# Designing a minibinder for an Erysipelotrichales alpha/beta hydrolase

The target is an alpha/beta hydrolase from Erysipelotrichales, possibly a single domain of it.

Target sequence: MDWVVNELKPMIDQKYRTIPFRECTGIGGSSMGGLMAFYTVIRYNQLFSKAACLSPALSLCIHQLQEEMNHHDLNKDTRVYWSFGTGEVSNVQFFLKNIQLFNDEIVRREAQSYIHIVRNGGHNEATWGKQNQLYFDVLWK

Starting minibinder: MSSEEQLKAFIKLIDIFEDNGKSPEEIQKVLRRLAKQISAEGRLKALKELAKELGIDPSLVDFPPEAFKGFNSFIFDKDDLENN

Folding the sequences together gives this model.
Amino acid sequence: MDWVVNELKPMIDQKYRTIPFRECTGIGGSSMGGLMAFYTVIRYNQLFSKAACLSPALSLCIHQLQEEMNHHDLNKDTRVYWSFGTGEVSNVQFFLKNIQLFNDEIVRREAQSYIHIVRNGGHNEATWGKQNQLYFDVLWK
Amino acid sequence: MSSEEQLKAFIKLIDIFEDNGKSPEEIQKVLRRLAKQISAEGRLKALKELAKELGIDPSLVDFPPEAFKGFNSFIFDKDDLENN
Repeated sequence: MDWVVNELKPMIDQKYRTIPFRECTGIGGSSMGGLMAFYTVIRYNQLFSKAACLSPALSLCIHQLQEEMNHHDLNKDTRVYWSFGTGEVSNVQFFLKNIQLFNDEIVRREAQSYIHIVRNGGHNEATWGKQNQLYFDVLWK
Repeated sequence: MSSEEQLKAFIKLIDIFEDNGKSPEEIQKVLRRLAKQISAEGRLKALKELAKELGIDPSLVDFPPEAFKGFNSFIFDKDDLENN
């Protein structure tokens, strides 16, 4: 009986597929859901390698998110997509600075982060729904 | 309810399941089921059912439905996009 071929190799192949399953798993959302997507990819980075954070509601949670990042490793194959529409608020730069803060920390940890600014985009499903293919393409290049 | 208060409720929910011995994989399954619900009330109902199924006292997860009003997250897998 060839134990290596019939038993060991299938177990090793299943283990490698488990690793790619994390690579194939992401979480996304908009507004509060974008905040929760980012929190989840940080806290459960062993299960989620990708996050799509659309118009994320970061402003009241900056310190809490930074604290969470300080307690977790971030695997370098992690990818985060951020978006924000210029028509959402009058002070767009304030909200973009919040996103940039976490973008820079992700990049400092040698993971990948992408910011998509939606010209004239609003805080609504019409703006978010148009991005589905884009963030899928960005997160799984 | 503010985004900060909703995040704290989300963290508390996760902490309750972890403190009761649930694995990250079990918690991911909880999150996937909650993400499929259409309404905040539906999410709370599903959460209480999940707690009971997992041997956790449902009264420990008795959040106000407003805590889940902004829970419009989705979990996606690339497996459906791969050809292998």

Every structure and effect described here is a computer prediction, and no binding was measured.

## The binder's first two helices

Round 1. What does L7K/P24A, one swap in each helix, do to the starting design?

Result: The predicted effect is strongly negative, and the binder can no longer be placed with confidence. Its Leu7 originally rests against target Leu35, Tyr39, Cys61 and Gln64, and its Pro24 against Tyr44 and Leu47. Burying a charge in that first, largely hydrophobic patch is probably costly, though either swap could be responsible.

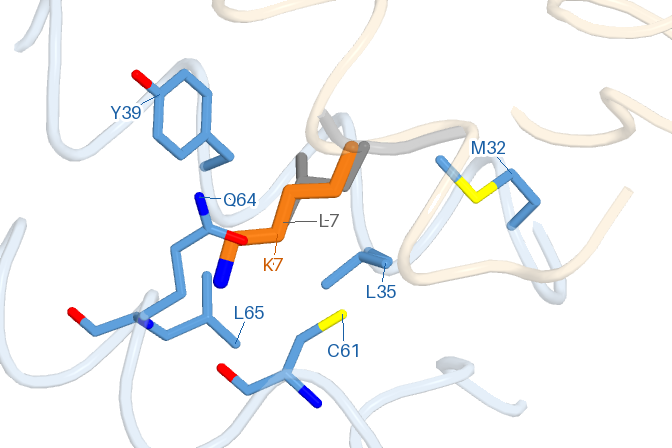
L7K overlaid on the earlier pose near target Leu35, Tyr39 and Cys61, with the old side chain gray, the new one orange and target residues blue. Each close-up shows one of several predicted models, with close polar atoms joined by dashes; the text goes by what most predictions agree on, which may be fewer bonds.

Round 2. Does reversing a charge in helix 2 with E25K matter?

Result: The swap is predicted to be harmless, but is not kept. Binder Glu25 only grazes target Leu47, while lysine lies against it, apparently too peripheral a contact to count.

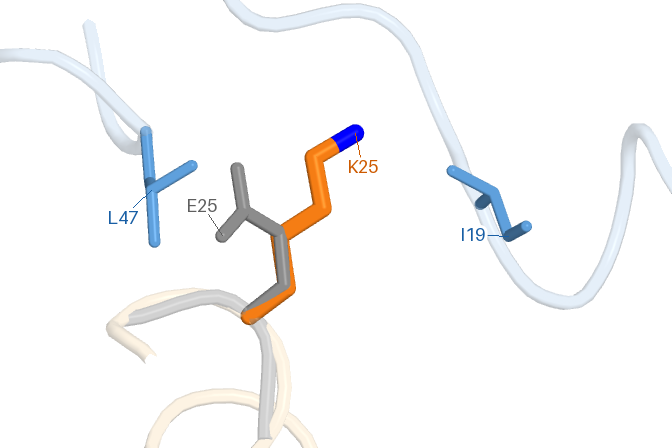
E25K beside target Ile19 and Leu47.

Round 3. What if E4D/I14V shortens two side chains in helix 1?

Result: The predicted effect is neutral, and the starting sequence remains the working design. Binder Asp4 settles against target Leu60, which glutamate only brushed. Val14 still reaches target Arg43 and Tyr44, so the lost carbon seems dispensable.

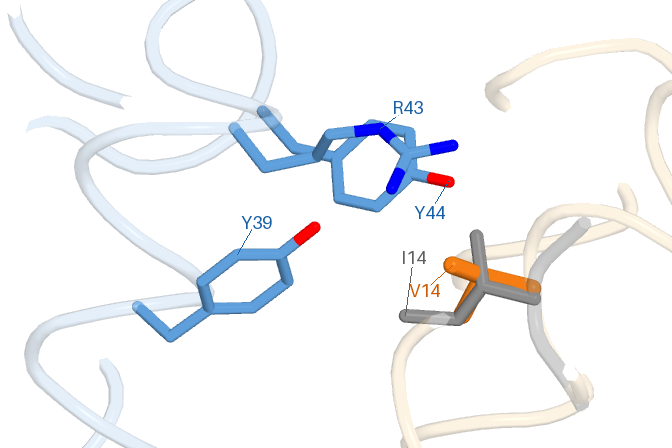
I14V with target Tyr39, Arg43 and Tyr44.

## Helix 1, the loop and the strand

Round 4. How does E25Q/N72D, in helix 2 and the loop before the strand, fare?

Result: The pair is predicted to be harmless and is set aside. Binder Gln25 skims target Leu47, as before. Asp72 gives up asparagine's hydrogen bond to target Ser30 and brings a negative charge near Glu125. That looks unfavorable, and the contacts do not explain why it is tolerated.

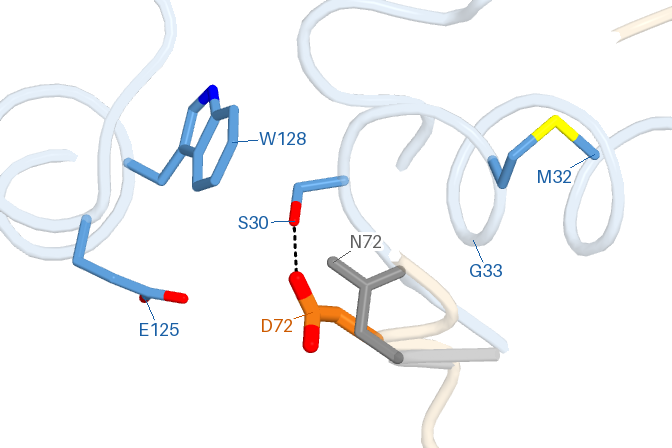
N72D near target Ser30 and Glu125.

Round 5. Can methionine stand in for leucine, as L7M?

Result: This variant is a poorer predicted binder and is dropped. Binder Met7 keeps target Leu35, Tyr39 and Cys61 and adds Met32 and Met36, but loses Gln64, while binder Gln6 leaves Met32. A wider reach evidently does not guarantee a better fit.

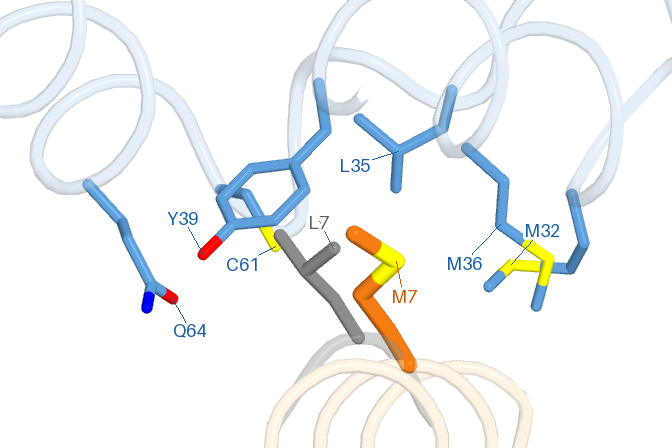
L7M among target Met32, Leu35, Met36, Tyr39 and Cys61.

Round 6. What follows from I11L/F74R, in helix 1 and the strand?

Result: The combination is predicted to be very harmful. Binder Arg74 keeps the backbone hydrogen bond to target Gly28 but loses phenylalanine's packing on Gly28, Gly29 and Tyr135. Leu11 holds target Tyr39 but not Gln64, and other helix 1 contacts loosen. Trading a flat ring for a charge is a plausible cause, though it is not tested alone.

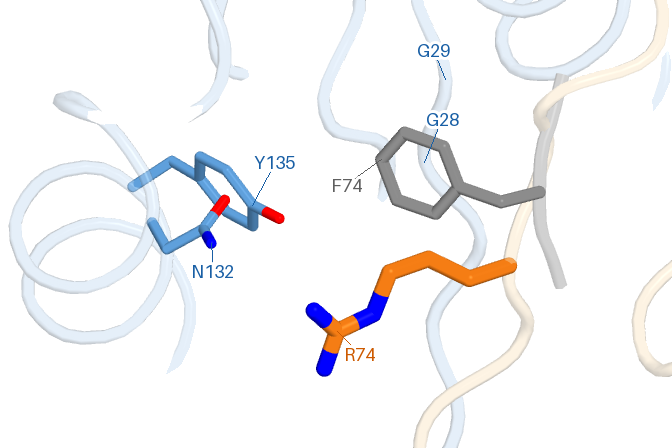
F74R with target Gly28, Gly29 and Tyr135.

Round 7. Does a polar but uncharged residue, L7Q, suit helix 1?

Result: Glutamine makes a much poorer predicted binder, with no reliable placement on the target. This single swap suggests that the patch around target Leu35 and Tyr39 rejects polarity even without a charge, probably because a buried amide sheds water without finding new partners.

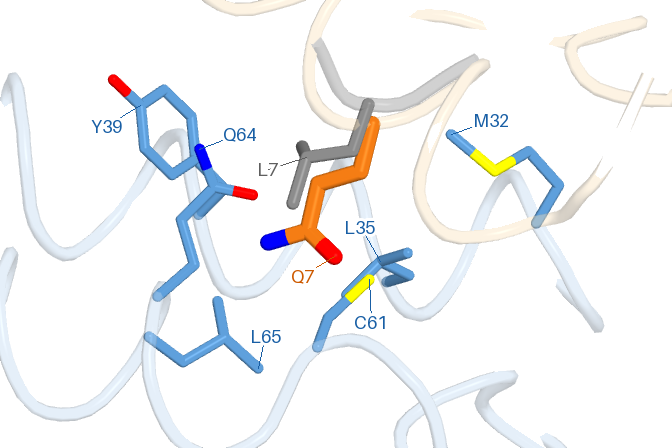
L7Q superimposed on the earlier pose, near target Leu35, Tyr39 and Cys61.

Round 8. What about F71I/D77A, in the loop and the strand?

Result: The predicted effect is negative, by a wide margin. Binder Ile71 still meets target Met36, though with a smaller side chain. Ala77 touches target Cys24 but cannot form aspartate's hydrogen bond to Thr25, and binder Phe76 slips off Leu139. The cost cannot be divided between the swaps.

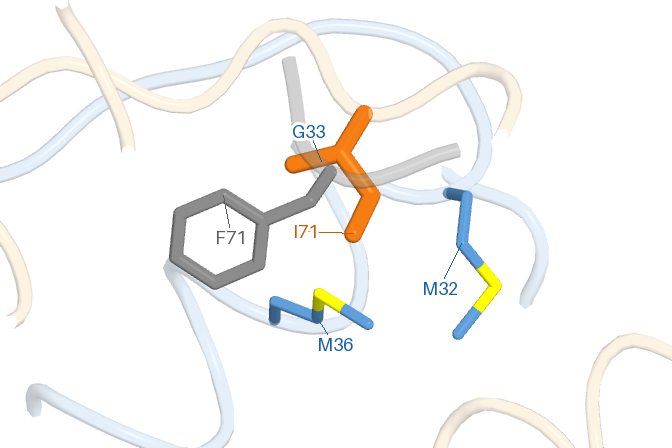
F71I beside target Met32, Gly33 and Met36.

Round 9. What happens when methionine returns with a strand swap, as L7M/I75F?

Result: The predicted effect is positive, and this becomes the working design. Binder Met7 makes the same contacts as in round 5, and Phe75 covers target Ile27 and Phe48, as isoleucine did. Binder Leu-sized Ile14 gains target Tyr39, and Gln28 and Lys29 reach Ile19, although Asp77 loses its bond to Thr25. Since L7M alone was unfavorable, the gain points to Phe75, whose ring may fill this hydrophobic site more fully.

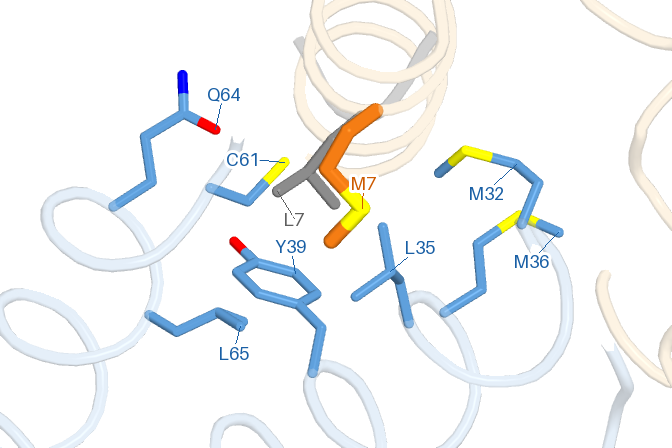
L7M with target Leu35, Met36, Tyr39 and Cys61.

## Contacts along the helices and the strand

Round 10. How does helix 2 respond to P24Q/Q28M?

Result: The pair is predicted to be severely harmful, leaving no trustworthy pose. In the working design, binder Pro24 sits against target Tyr44 and Leu47, and Gln28 against Ile19 and Phe48. Proline's compact ring may both fit there and help start the helix, but it is only ever replaced alongside another swap.

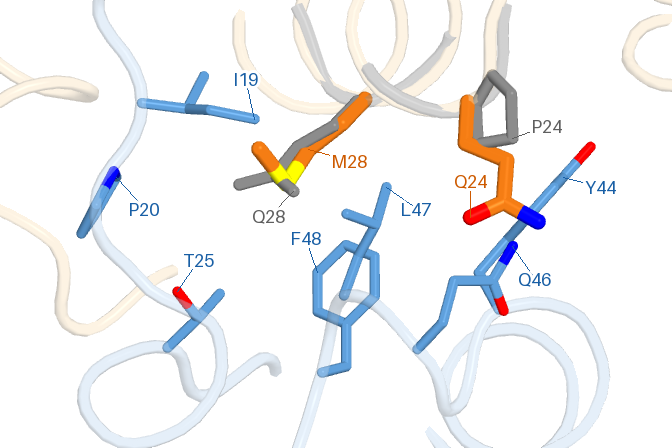
P24Q/Q28M laid over the earlier pose, near target Ile19, Tyr44, Leu47 and Phe48.

Round 11. Where does P65V/F75L, in the loop and the strand, lead?

Result: It yields a far poorer predicted binder. Binder Leu75 still touches target Ile27 and Phe48, but Gln28 and Lys29 lose the Ile19 contacts that arrived with Phe75. This fits a preference for an aromatic ring. Position 65 has no lasting target contact either way, yet removing its proline could also unsettle the loop.

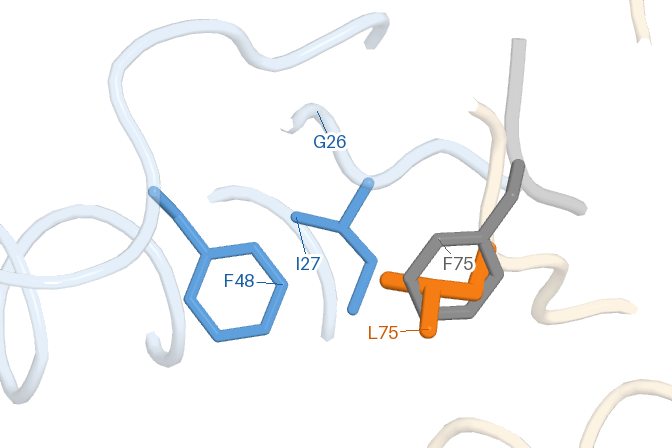
F75L against target Gly26, Ile27 and Phe48.

Round 12. What does F74Q/K78I do, in the strand and the helix after it?

Result: The predicted effect is heavily negative, and the complex has no dependable arrangement. Binder Phe74 had covered target Gly28, Gly29 and Tyr135, while Lys78 lay against Cys24 and Trp140, bonded to the Cys24 backbone. Losing either could loosen the strand.

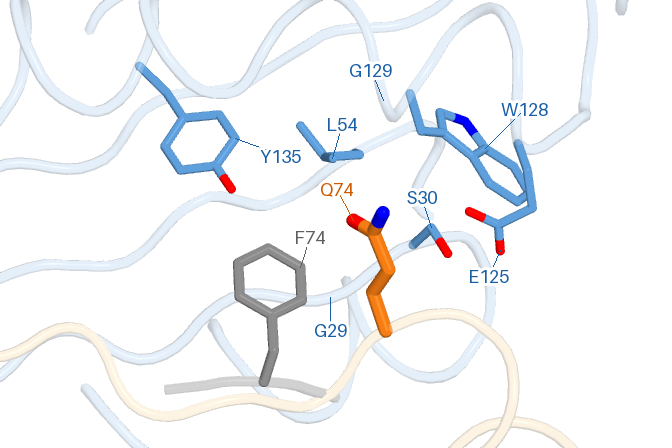
F74Q overlaid on the earlier pose, near target Gly29, Leu54 and Tyr135.

Round 13. How does helix 1 take Q6K/I14L?

Result: The pair is predicted to be helpful and joins the working design. Binder Lys6 keeps target Met32, and Leu14 keeps Tyr39, Arg43 and Tyr44. Binder Phe71 takes up a Met32 contact as Met7 drops it. These small shifts do not explain the gain. Both new residues favor helices, which may help, but neither can be credited alone.

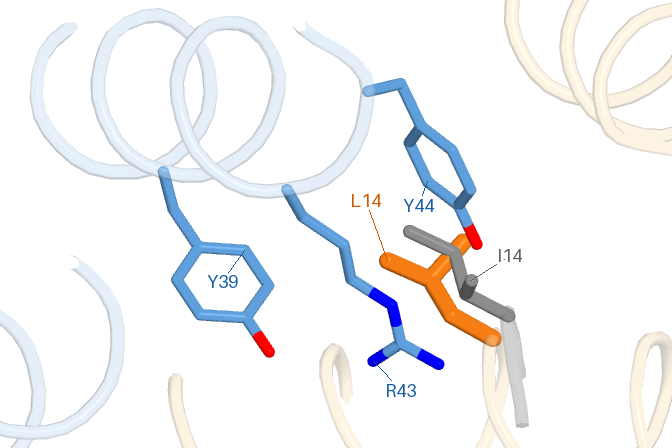
I14L beside target Tyr39, Arg43 and Tyr44.

## The strand and its neighbors

Round 14. Does it matter if D77E lengthens an acidic side chain?

Result: The predicted effect is neutral, so aspartate stays. Binder Asp77 only brushes the target, whereas glutamate reaches Pro20. Binder Met7 gains target Met36, Gln64 and Leu65 and Phe76 loses Lys50, with no net benefit.

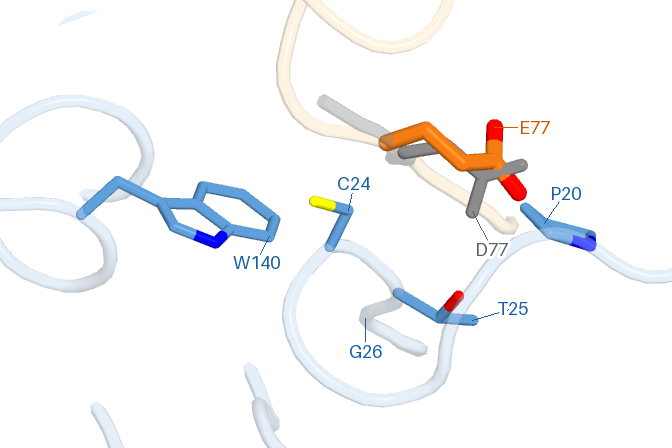
D77E near target Pro20, Cys24 and Thr25.

Round 15. And with a second acidic swap, D77E/E82D?

Result: This too is predicted to be harmless and is not adopted. Binder Glu77 now merely skims target Pro20 and its surroundings, and position 82 makes no stable contact with either residue. Binder Leu81 gains target Phe136, while Phe71 loses Met32 and Phe76 loses Lys50. Acid length seems unimportant here.

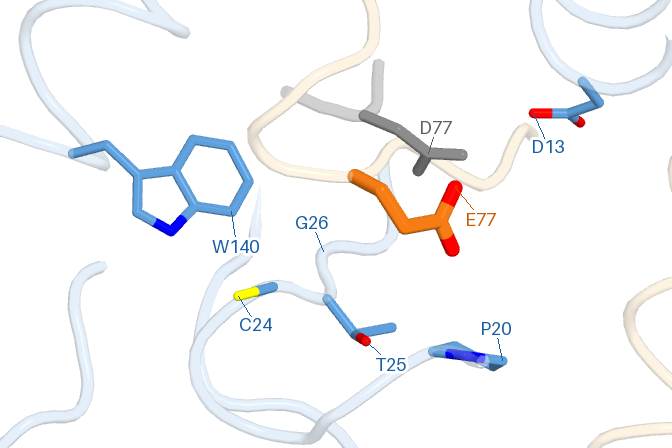
D77E with target Pro20, Thr25 and Trp140.

Round 16. What comes of E18G/F76I, in helix 1 and the strand?

Result: The variant is a poorer predicted binder. Binder Gly18 forfeits glutamate's salt bridge to target Arg43 and hydrogen bond to Tyr44. Ile76 keeps the backbone bond to target Gly26 and touches Trp140, but loses Gly28, Lys50, Ala52 and Leu139. Either loss could account for the decline.

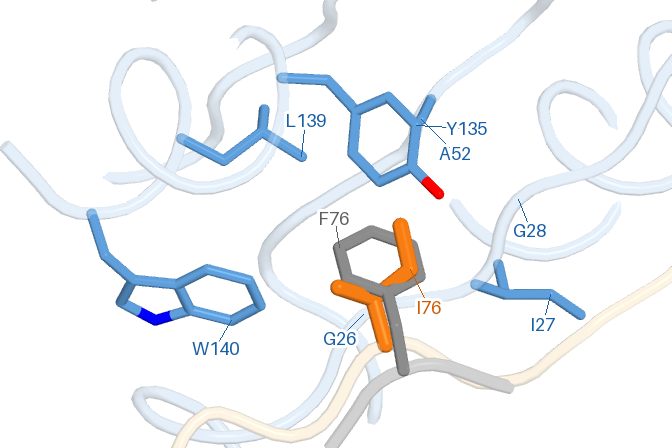
F76I among target Gly26, Ile27, Tyr135 and Trp140.

Round 17. What if S73I puts a branched hydrophobic residue in the strand?

Result: The swap is predicted to be helpful and is carried forward. Binder Ser73 hardly reaches the target, while isoleucine packs against Gly33 and Met36. Binder Met7 gains Met36 and Leu81 gains Phe136, though Phe71 leaves Met32. Isoleucine probably fills space that serine left open, and its branching suits a strand.

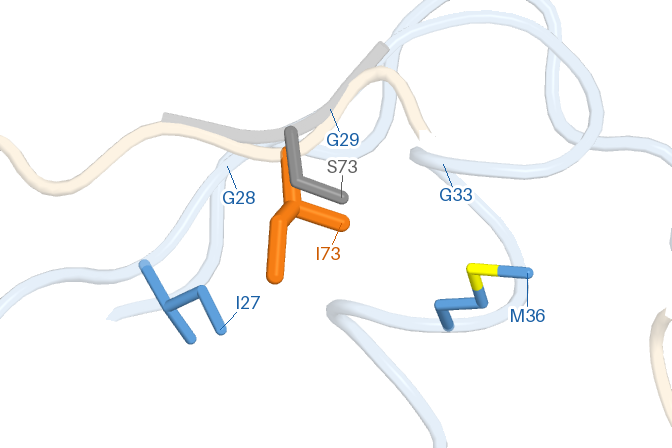
S73I next to target Gly29, Gly33 and Met36.

Round 18. How does L14M/F74P, in helix 1 and the strand, perform?

Result: The predicted effect is sharply negative. Binder Met14 keeps leucine's partners and adds target Thr40. Pro74 stays bonded to target Gly28 but loses Gly29, Leu54 and Tyr135, and binder Asn72 loses its backbone bond to Ser30. Proline, which fits strands poorly, is the likelier cause, though the swaps are not separated.

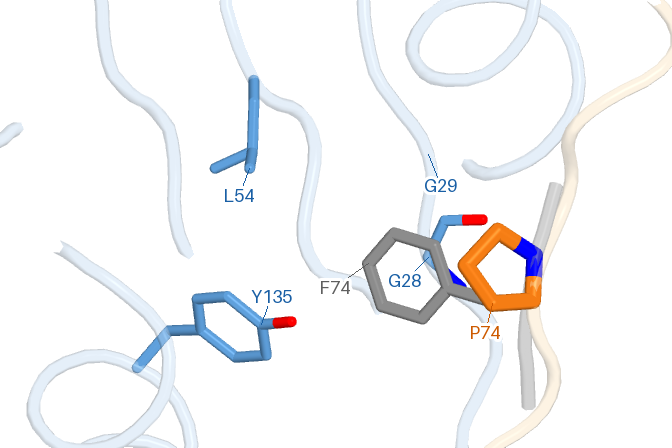
F74P with target Gly28, Gly29, Leu54 and Tyr135.

Round 19. Is there room for a larger ring, F75W?

Result: Tryptophan is predicted to be harmless, and the working design keeps phenylalanine. Binder Trp75 covers the same target Ile27 and Phe48. Binder Phe76 and Asp77 gain hydrogen bonds to target Trp140 and Gly26, while Phe74 loses Leu54. The site seems to accept the bulk without rewarding it.

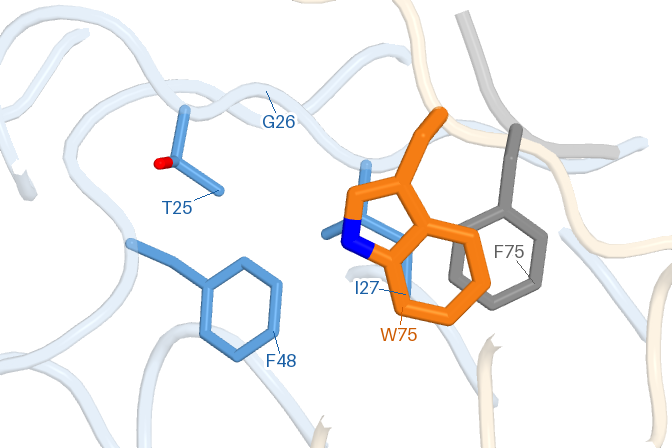
F75W against target Ile27 and Phe48.

## The whole interface

The best design comes from round 17 and carries Q6K/L7M/I14L/S73I/I75F. It is a much better predicted binder than the start, with a confidently modelled interface.

Final sequence: MSSEEKMKAFIKLLDIFEDNGKSPEEIQKVLRRLAKQISAEGRLKALKELAKELGIDPSLVDFPPEAFKGFNIFFFDKDDLENN

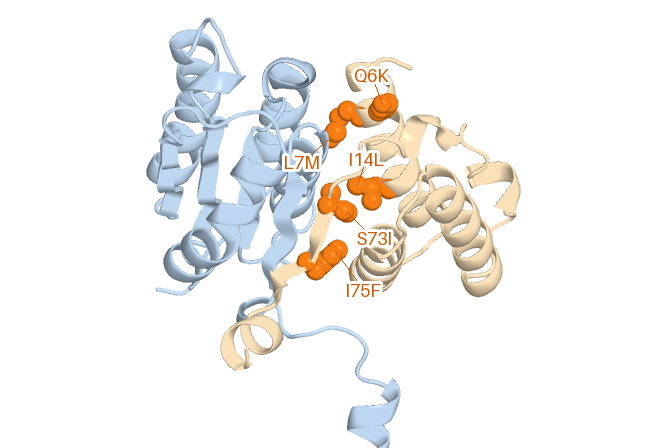
The final complex, with the target pale blue, the binder pale orange and side chains that differ from the start as orange spheres.

The predictions favor a binder strand that pairs with the target backbone, with Asn72, Phe74, Phe76 and Lys78 bonded to target Ser30, Gly28, Gly26 and Cys24. They favor a branched hydrophobic residue at binder position 73, against target Gly33 and Met36, and an aromatic one at 75, against Ile27 and Phe48. Binder Phe74 and Phe76, both on target Tyr135, are best retained, as are Pro24 and Phe71, though the evidence for each comes from paired swaps.

In helix 1, the predictions favor a hydrophobic residue at position 7, facing target Leu35 and Tyr39, and an aliphatic one at 14, with Asp15 and Glu18 forming salt bridges to target Arg43. Binder positions 4, 25 and 82 appear forgiving. They disfavor polar or charged residues at binder position 7, and charge, polarity or proline in place of the ring at 74.